# Fitting a minibinder to the helices and strand edge of ZapA

A binder at this site on ZapA, a cell division protein from a Bacillota bacterium, has two chemical problems to solve. One is to cover a stretch of helices lined with alanine, leucine and other nonpolar residues. The other is to meet a neighboring β-strand, where backbone groups offer hydrogen bonds amid side chains of both charges.

Target sequence: MSAEGFPRQINNGKTRAVVRICGDEYIIRGDAEEEYIRHLAAIVDKKMREVQTSHPNQPRHKLALLAAINLADELERMREENKELMELIGEAK

Starting binder, 85 residues: SKGTLNIRIRIKGITPEEAEELKRAFFILFVAAFGDSAEDVTVTARPDPDDPDIIQFDITVVYEDEDGNGSLIASYDDWDIEKIS

A model of the two together, with the target as the first chain:
Amino acid sequence: MSAEGFPRQINNGKTRAVVRICGDEYIIRGDAEEEYIRHLAAIVDKKMREVQTSHPNQPRHKLALLAAINLADELERMREENKELMELIGEAK
Amino acid sequence: SKGTLNIRIRIKGITPEEAEELKRAFFILFVAAFGDSAEDVTVTARPDPDDPDIIQFDITVVYEDEDGNGSLIASYDDWDIEKIS
């Protein structure tokens, strides 16, 4: 993000990122680049918001489970699409 | 009063890198979903002993049922998350 995003994140092997998820702010500290942490948080935020929109009156436990299932499903879909794309690319070579 | 949520998710055909990434995503997701109520979130992943193509994720959330307004600090491996607003 900005140059000011360099505090301890590169020097200690742990990076600090402030992110917003469903309207709340969090500090995430991890052994990854700040951009990666922000990207991952954005994916989580998007999935939680989609579930909240689709199931507006569900308790948070069910919303969390539904969002987690949607994350797992999206990963499987992306892998299936990559297999199909790799077959097409191999033919076009 | 406190509660505990235990969730097991089994996913077939993912790589170790994908599994690590999903562990981190689950960690963030469950911390954010419980927000002020979350006291601890743990996520583990291991190969299923009966099917090597399956990774089994175990998620445990310790949470406060009623008004648990306070600093949330959850940690997992080398990652931790603190709610600030």
């Amino acid at each position: 993000m900005s140059a000011e995003g360099f505090p301890r994140q590169i020097n200690n092997g742990k990076t600090r990122a402030v992110v917003r998820i469903c309207g709340d702010e969090y500090i995430i500290r991890g052994d990854a680049e700040e951009e990666y942490i922000r990207h991952l948080a954005a994916i989580v935020d998007k999935k939680m918001r989609e579930v909240q929109t689709s199931h507006p009156n569900q308790p948070r436990h069910k919303l969390a489970l539904l969002a987690a299932i949607n994350l797992a499903d999206e990963l499987e879909r992306m892998r299936e699409e990559n297999k199909e794309l790799m077959e097409l690319i191999g033919e076009a070579k | 009063s406190k509660g505990t949520l235990n969730i097991r998710i089994r996913i077939k055909g993912i790589t170790p890198e994908e599994a690590e990434e999903l562990k981190r995503a689950f960690f963030i997701l469950f911390v954010a979903a419980f927000g002020d109520s979350a006291e601890d979130v743990t996520v583990t992943a291991r190969p299923d002993p009966d099917d090597p193509d399956i990774i089994q994720f175990d998620i445990t959330v310790v949470y406060e049922d009623e008004d648990g307004n306070g600093s949330l600090i959850a940690s997992y491996d080398d990652w931790d998350i603190e709610k600030i607003s």

The starting design lays its first helix and first strand against the target's helices, while its C-terminal strand pairs with the target's strand. Each variant carries one substitution and is compared with the template, meaning the best design so far. Every structure here, and every gain, loss or tie, is a computational estimate rather than a measurement.

## The borders of the helical contact

Phe34Tyr probably impairs binding, according to the model. The binder's Phe34, at the end of its first helix, rests against the target's Arg60 and His61 and makes a backbone hydrogen bond to Arg60. Tyrosine keeps only the His61 contact. Elsewhere, binder Ser37 loses its hydrogen bond to Arg60 and binder Leu5 slips off His61. The added hydroxyl seems to unsettle this whole corner, and the template keeps Phe34.

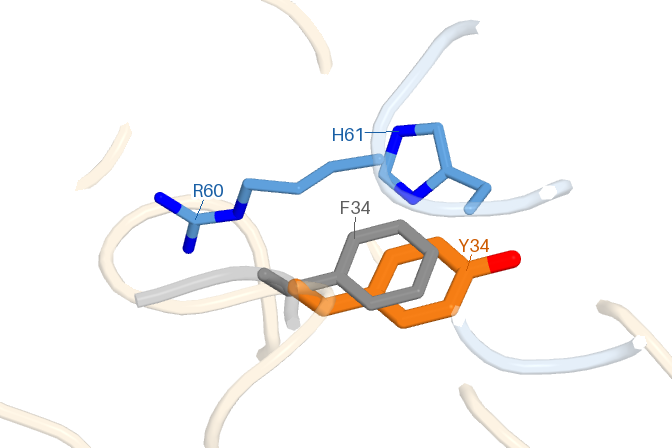
Phe34Tyr beside target Arg60 and His61, with the old side chain in gray, the new one in orange and target residues in blue. In every panel, a dashed line is a polar contact in that particular model; the description keeps to bonds found in a majority of the models.

If the binder undergoes Glu21Lys, its complex with the target is predicted to form less readily. Earlier in the same helix, Glu21 lies against the target's Tyr36, whereas lysine only grazes Tyr36 and Leu40. The distant hydrogen bond from binder Phe34 to target Arg60 also disappears. The longer, positive side chain may simply sit less well beside the aromatic ring. Glu21 stays.

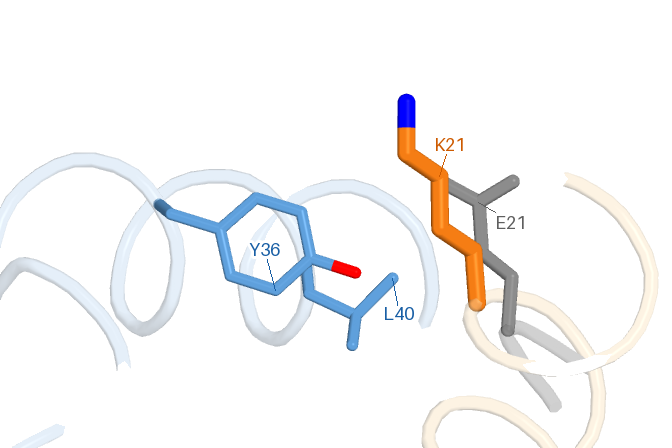
Glu21Lys with target Tyr36 and Leu40.

## The strand pairing

As I read the prediction, Lys83Leu is a loss for binding. Lys83 belongs to the binder's C-terminal strand and leans on the target's Asp24 and Tyr26. Leucine touches the same residues, so the contacts alone do not explain the result. One plausible cause is the removal of a positive charge near the acidic Asp24. The template retains lysine.

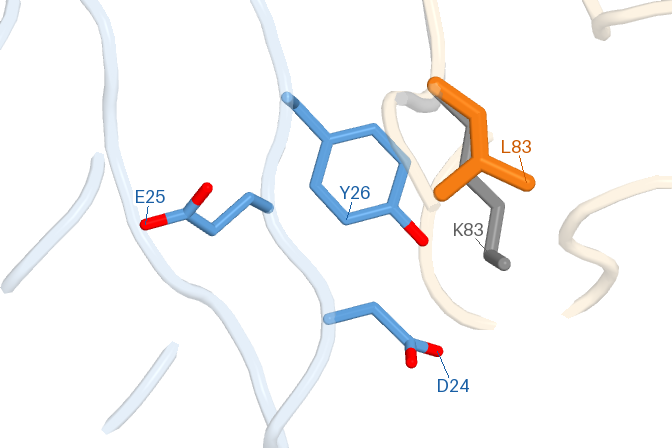
Lys83Leu with target Asp24, Glu25 and Tyr26.

## The face of the first helix

Following Ala32Gly, the complex shows greatly impaired binding in the model. The binder's Ala32 nestles among the target's Ile21, Tyr26 and Met48, and its backbone hydrogen-bonds to Tyr26. With glycine, no reliable bound arrangement emerges. Removing the methyl group probably leaves a nonpolar gap, and glycine's flexibility may also loosen the helix. Ala32 is kept.

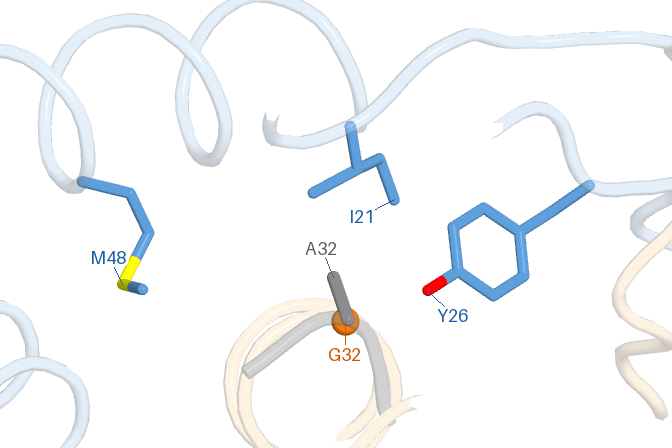
Ala32Gly with target Ile21, Tyr26 and Met48.

Phe30Leu is predicted to weaken binding severely. The ring of binder Phe30 covers the target's Ala64 and Ala68, and the leucine variant cannot be placed on the target with confidence. Alanines leave a shallow patch on a helix, which a broad ring is well shaped to cover. Leucine is also hydrophobic, but perhaps lacks the reach and flat surface. Phenylalanine remains.

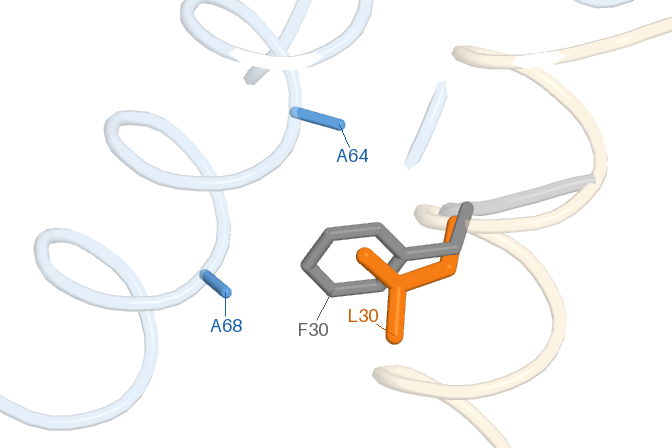
Phe30Leu with target Ala64 and Ala68.

With Arg24Phe, the complex is expected to form much less readily. The binder's Arg24 makes a salt bridge with Asp31, in a target loop. Phenylalanine cannot pair with a carboxylate, and the model no longer settles on a convincing complex. The lost charge is a likely cause, though a rigid ring may also fit badly where a flexible chain lay. The template holds on to Arg24.

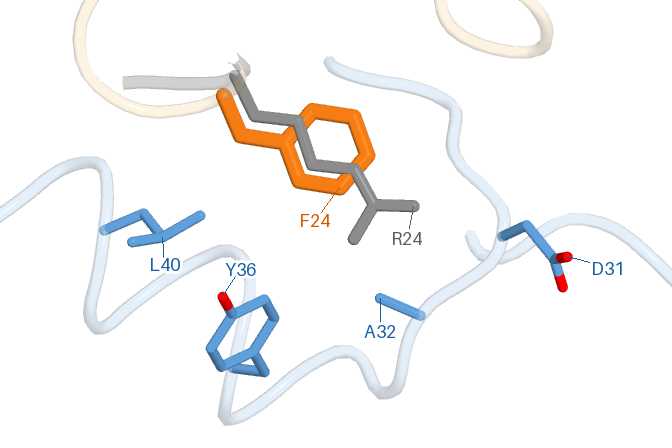
Arg24Phe with target Asp31, Ala32, Tyr36 and Leu40.

## The pocket between the target's helices

My reading of the model is that Leu29Met is a non-event for binding. Binder Leu29 reaches into a pocket formed by the target's Val44 and Met48 on one side and Ala64, Ala67 and Ala68 on the other. Methionine touches all the same residues, as might be expected of a flexible, nonpolar side chain of similar volume. With no clear gain, leucine stays.

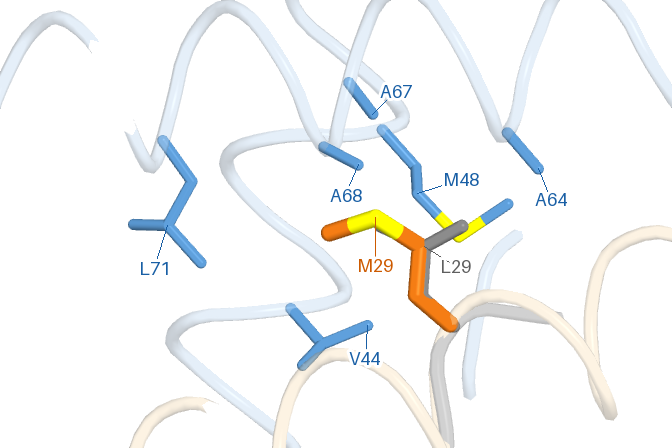
Leu29Met among target Val44, Met48, Ala64, Ala67, Ala68 and Leu71.

After Leu29Ala, predicted binding falls sharply. Where leucine spans the pocket from target Val44 to Ala68, alanine offers only a methyl group, and the variant has no dependable binding geometry. The likely problem is unfilled space between the helices. The template is unchanged.

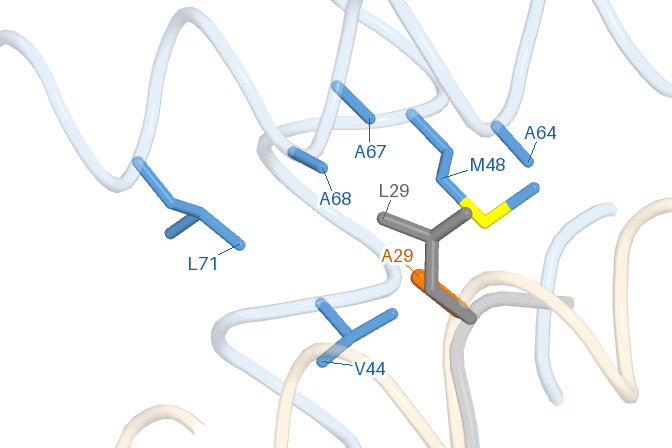
Leu29Ala at the pocket of target Val44, Met48, Ala64, Ala67, Ala68 and Leu71.

Leu29Gln probably does heavy damage to binding, since the model again fails to find a trustworthy complex. Glutamine is roughly as long as methionine, but it ends in an amide, and the nonpolar side chains that surround Leu29 cannot replace that group's hydrogen bonds to water. Together, these variants suggest that the pocket needs both bulk and hydrophobicity. Leu29 carries on.

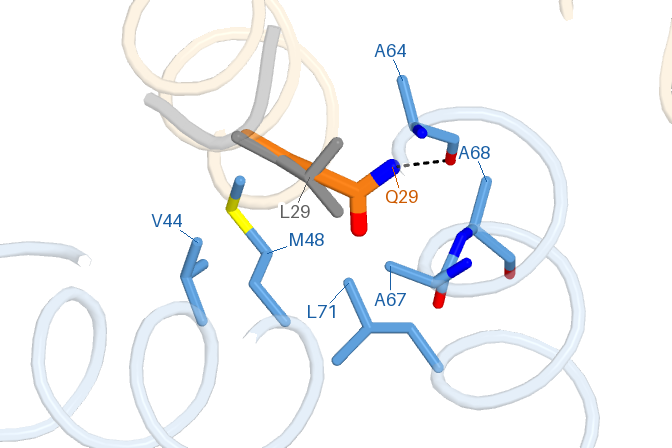
Leu29Gln with target Val44, Met48, Ala64, Ala67, Ala68 and Leu71.

## The helix end and the target's acidic turn

If the binder takes on Ala33Gly, the complex is predicted to form more readily. Ala33 touches the target's Ala64, while glycine instead makes a backbone-to-backbone hydrogen bond with His61. Binder Phe30 gains contact with target Leu65, and binder Lys12 gains a backbone hydrogen bond to target Glu76. In exchange, binder Leu5, Ala25 and Ala32 lose contact with target His61, Leu40 and Met48, respectively. These scattered changes suggest that the binder settles into a slightly different position. Gly33 enters the template.

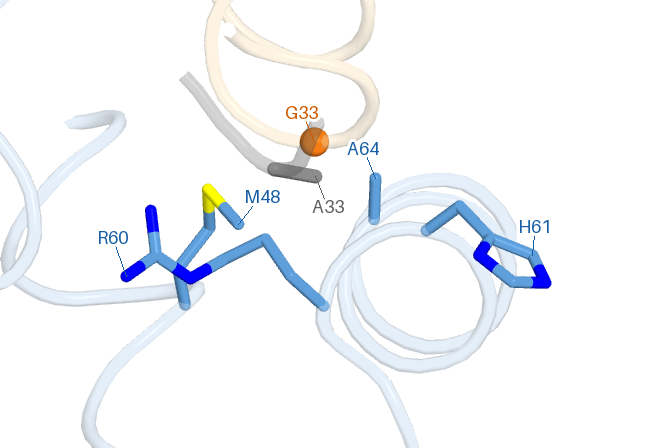
Ala33Gly with target Met48, Arg60, His61 and Ala64.

Judging by the prediction, Lys83Glu is a major loss for binding. In the current template, binder Lys83 makes a salt bridge with the target's Asp24 as well as resting on Asp24 and Tyr26. Glutamate gives no credible bound structure. It would put a negative charge near both Asp24 and Glu25 of the target, so repulsion is a reasonable inference. That fits the earlier leucine variant, where merely removing the charge costs less. Lys83 is retained.

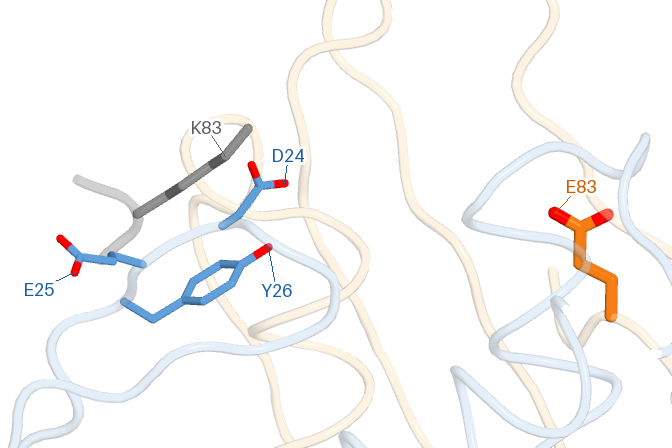
Lys83Glu, laid onto the earlier design's pose, with target Asp24, Glu25 and Tyr26.

## Along the target's two helices

Following Ile11Val, the modelled complex shows improved binding. Ile11, on the binder's first strand, touches the target's Ala72 and Glu76, and valine keeps only the Glu76 contact in this structure. Valine preserves the β-branched shape that suits a strand while shedding one carbon. That might ease a tight fit, but the contacts do not account for the gain. Val11 joins Gly33 in the template.

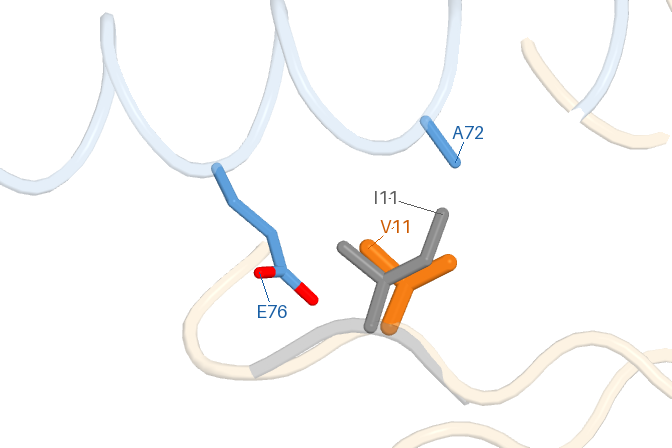
Ile11Val with target Ala72 and Glu76.

Ala25Ile is expected to improve binding. In the template, this alanine on the binder's first helix barely reaches the target's Leu40, Val44 and Leu71. Isoleucine sits against Leu40 and Ile43, and nearby binder Glu21 gains a hydrogen bond to target Tyr36 and a contact with Leu40. The larger nonpolar side chain appears to fill space that alanine leaves empty. Ile25 is carried forward.

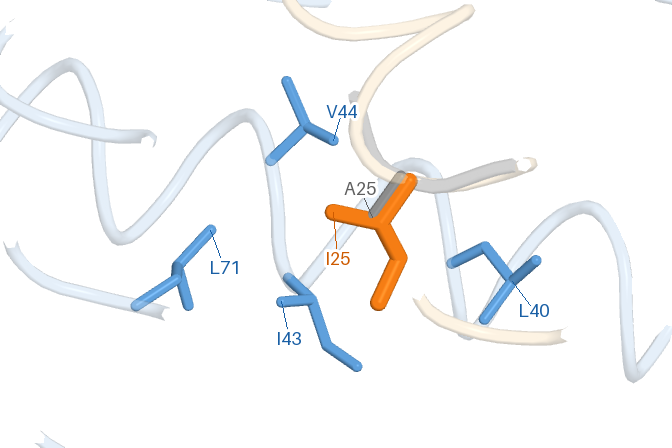
Ala25Ile with target Leu40, Ile43, Val44 and Leu71.

## The loop after the first strand

If Gly13Trp is introduced, the complex is predicted to form about as readily as before. Gly13, in a binder loop, only brushes the target's Arg79. Tryptophan lies against target Glu76 and Glu80 and makes a backbone hydrogen bond to Arg79, but binder Lys12 loses its bond to Glu76. The changes may cancel, and a large ring may gain little from such a charged surface. Glycine stays.

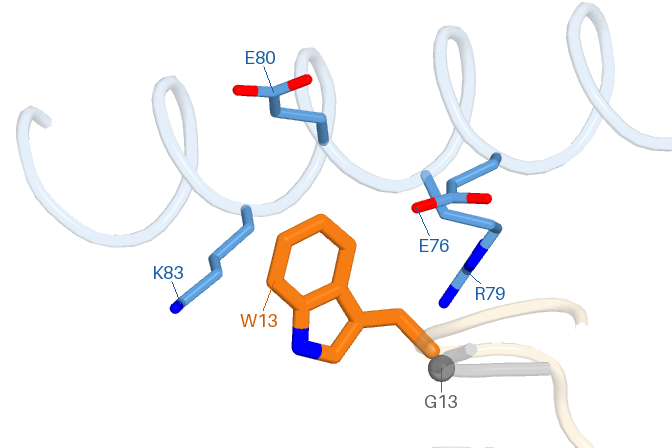
Gly13Trp with target Glu76, Arg79, Glu80 and Lys83.

I read Thr15Trp as neutral for predicted binding. Binder Thr15 scarcely meets the target's Arg79, and tryptophan does no more despite its size. This loop position seems too peripheral for extra bulk to matter, and the template keeps threonine.

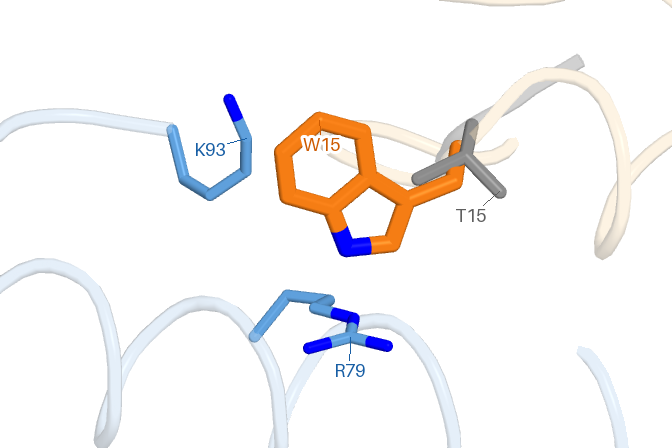
Thr15Trp with target Arg79 and Lys93.

## Around target His61 and Leu65

Following Ile7Val, computed binding is essentially unchanged. Both side chains reach from the binder's first strand to the target's Leu65, so the shorter one appears sufficient. Far away, binder Ile84 loses contact with target Tyr26, with no evident overall cost. Ile7 remains.

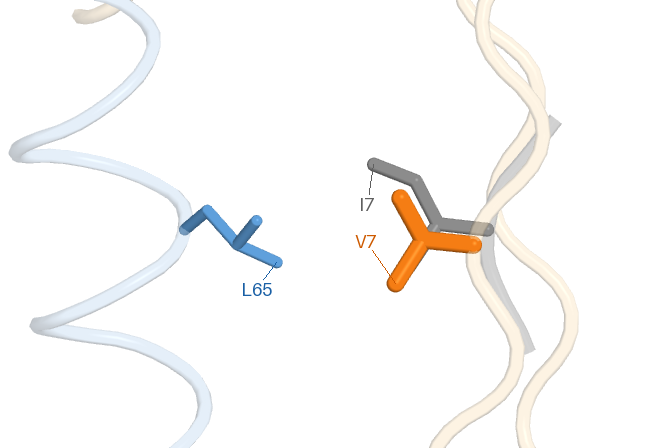
Ile7Val with target Leu65.

Gly33Ser probably makes little difference to binding, going by the model. Serine gives up glycine's backbone hydrogen bond with target His61 and touches Ala64, as the original alanine does. Binder Ala32 regains target Met48, while binder Val11, Leu29 and Phe30 lose their template contacts with target Ala72, Ala64 and Leu65, respectively. The tie shows that this template can accommodate a small side chain here, so the contacts leave glycine's earlier advantage over alanine partly unexplained. Gly33 stays.

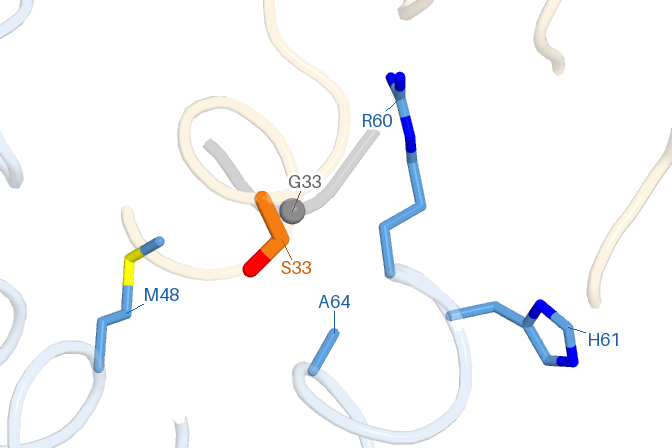
Gly33Ser with target Met48, Arg60, His61 and Ala64.

## What the ZapA surface asks for

The best design overall carries Ile11Val/Ala25Ile/Ala33Gly. Its interface is modelled with confidence, and it is predicted to bind far better than the starting design.

Final binder: SKGTLNIRIRVKGITPEEAEELKRIFFILFVAGFGDSAEDVTVTARPDPDDPDIIQFDITVVYEDEDGNGSLIASYDDWDIEKIS

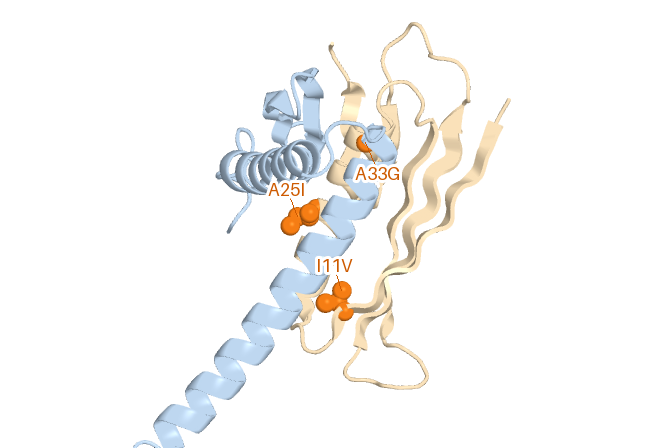
The whole final complex, with the target in pale blue, the binder in pale orange and the side chains that differ from the start as orange spheres.

The predictions favor a closely fitted nonpolar face on the binder's first helix. They call for leucine or methionine at position 29, in the pocket between target Val44 and Ala68, and for phenylalanine at position 30, over Ala64 and Ala68. They prefer alanine to glycine at 32, isoleucine to alanine at 25, and phenylalanine to tyrosine at 34. Glycine does better than alanine at 33, with serine a later match for glycine. On the first strand, valine is preferred at 11, and either valine or isoleucine serves at 7.

Around that face, the predictions favor the binder's original charges: Lys83 near target Asp24, Glu21 beside Tyr36, and Arg24, although in the final model that arginine rests on Leu40 instead of pairing with Asp31. The binder's C-terminal segment also keeps its backbone bonds to target Glu25, Ile27 and Arg29, with binder Trp79 lodged against Ile28, Tyr36, Ile37 and Leu40. No variant tests those features directly.

The largest predicted losses come from shrinking binder residues 29, 30 or 32, putting a polar amide at 29, replacing Arg24 with phenylalanine, or placing a negative charge at 83. Tryptophan at loop position 13 or 15 brings no clear benefit. In these models, added bulk pays off where it meets uncovered nonpolar surface on the target.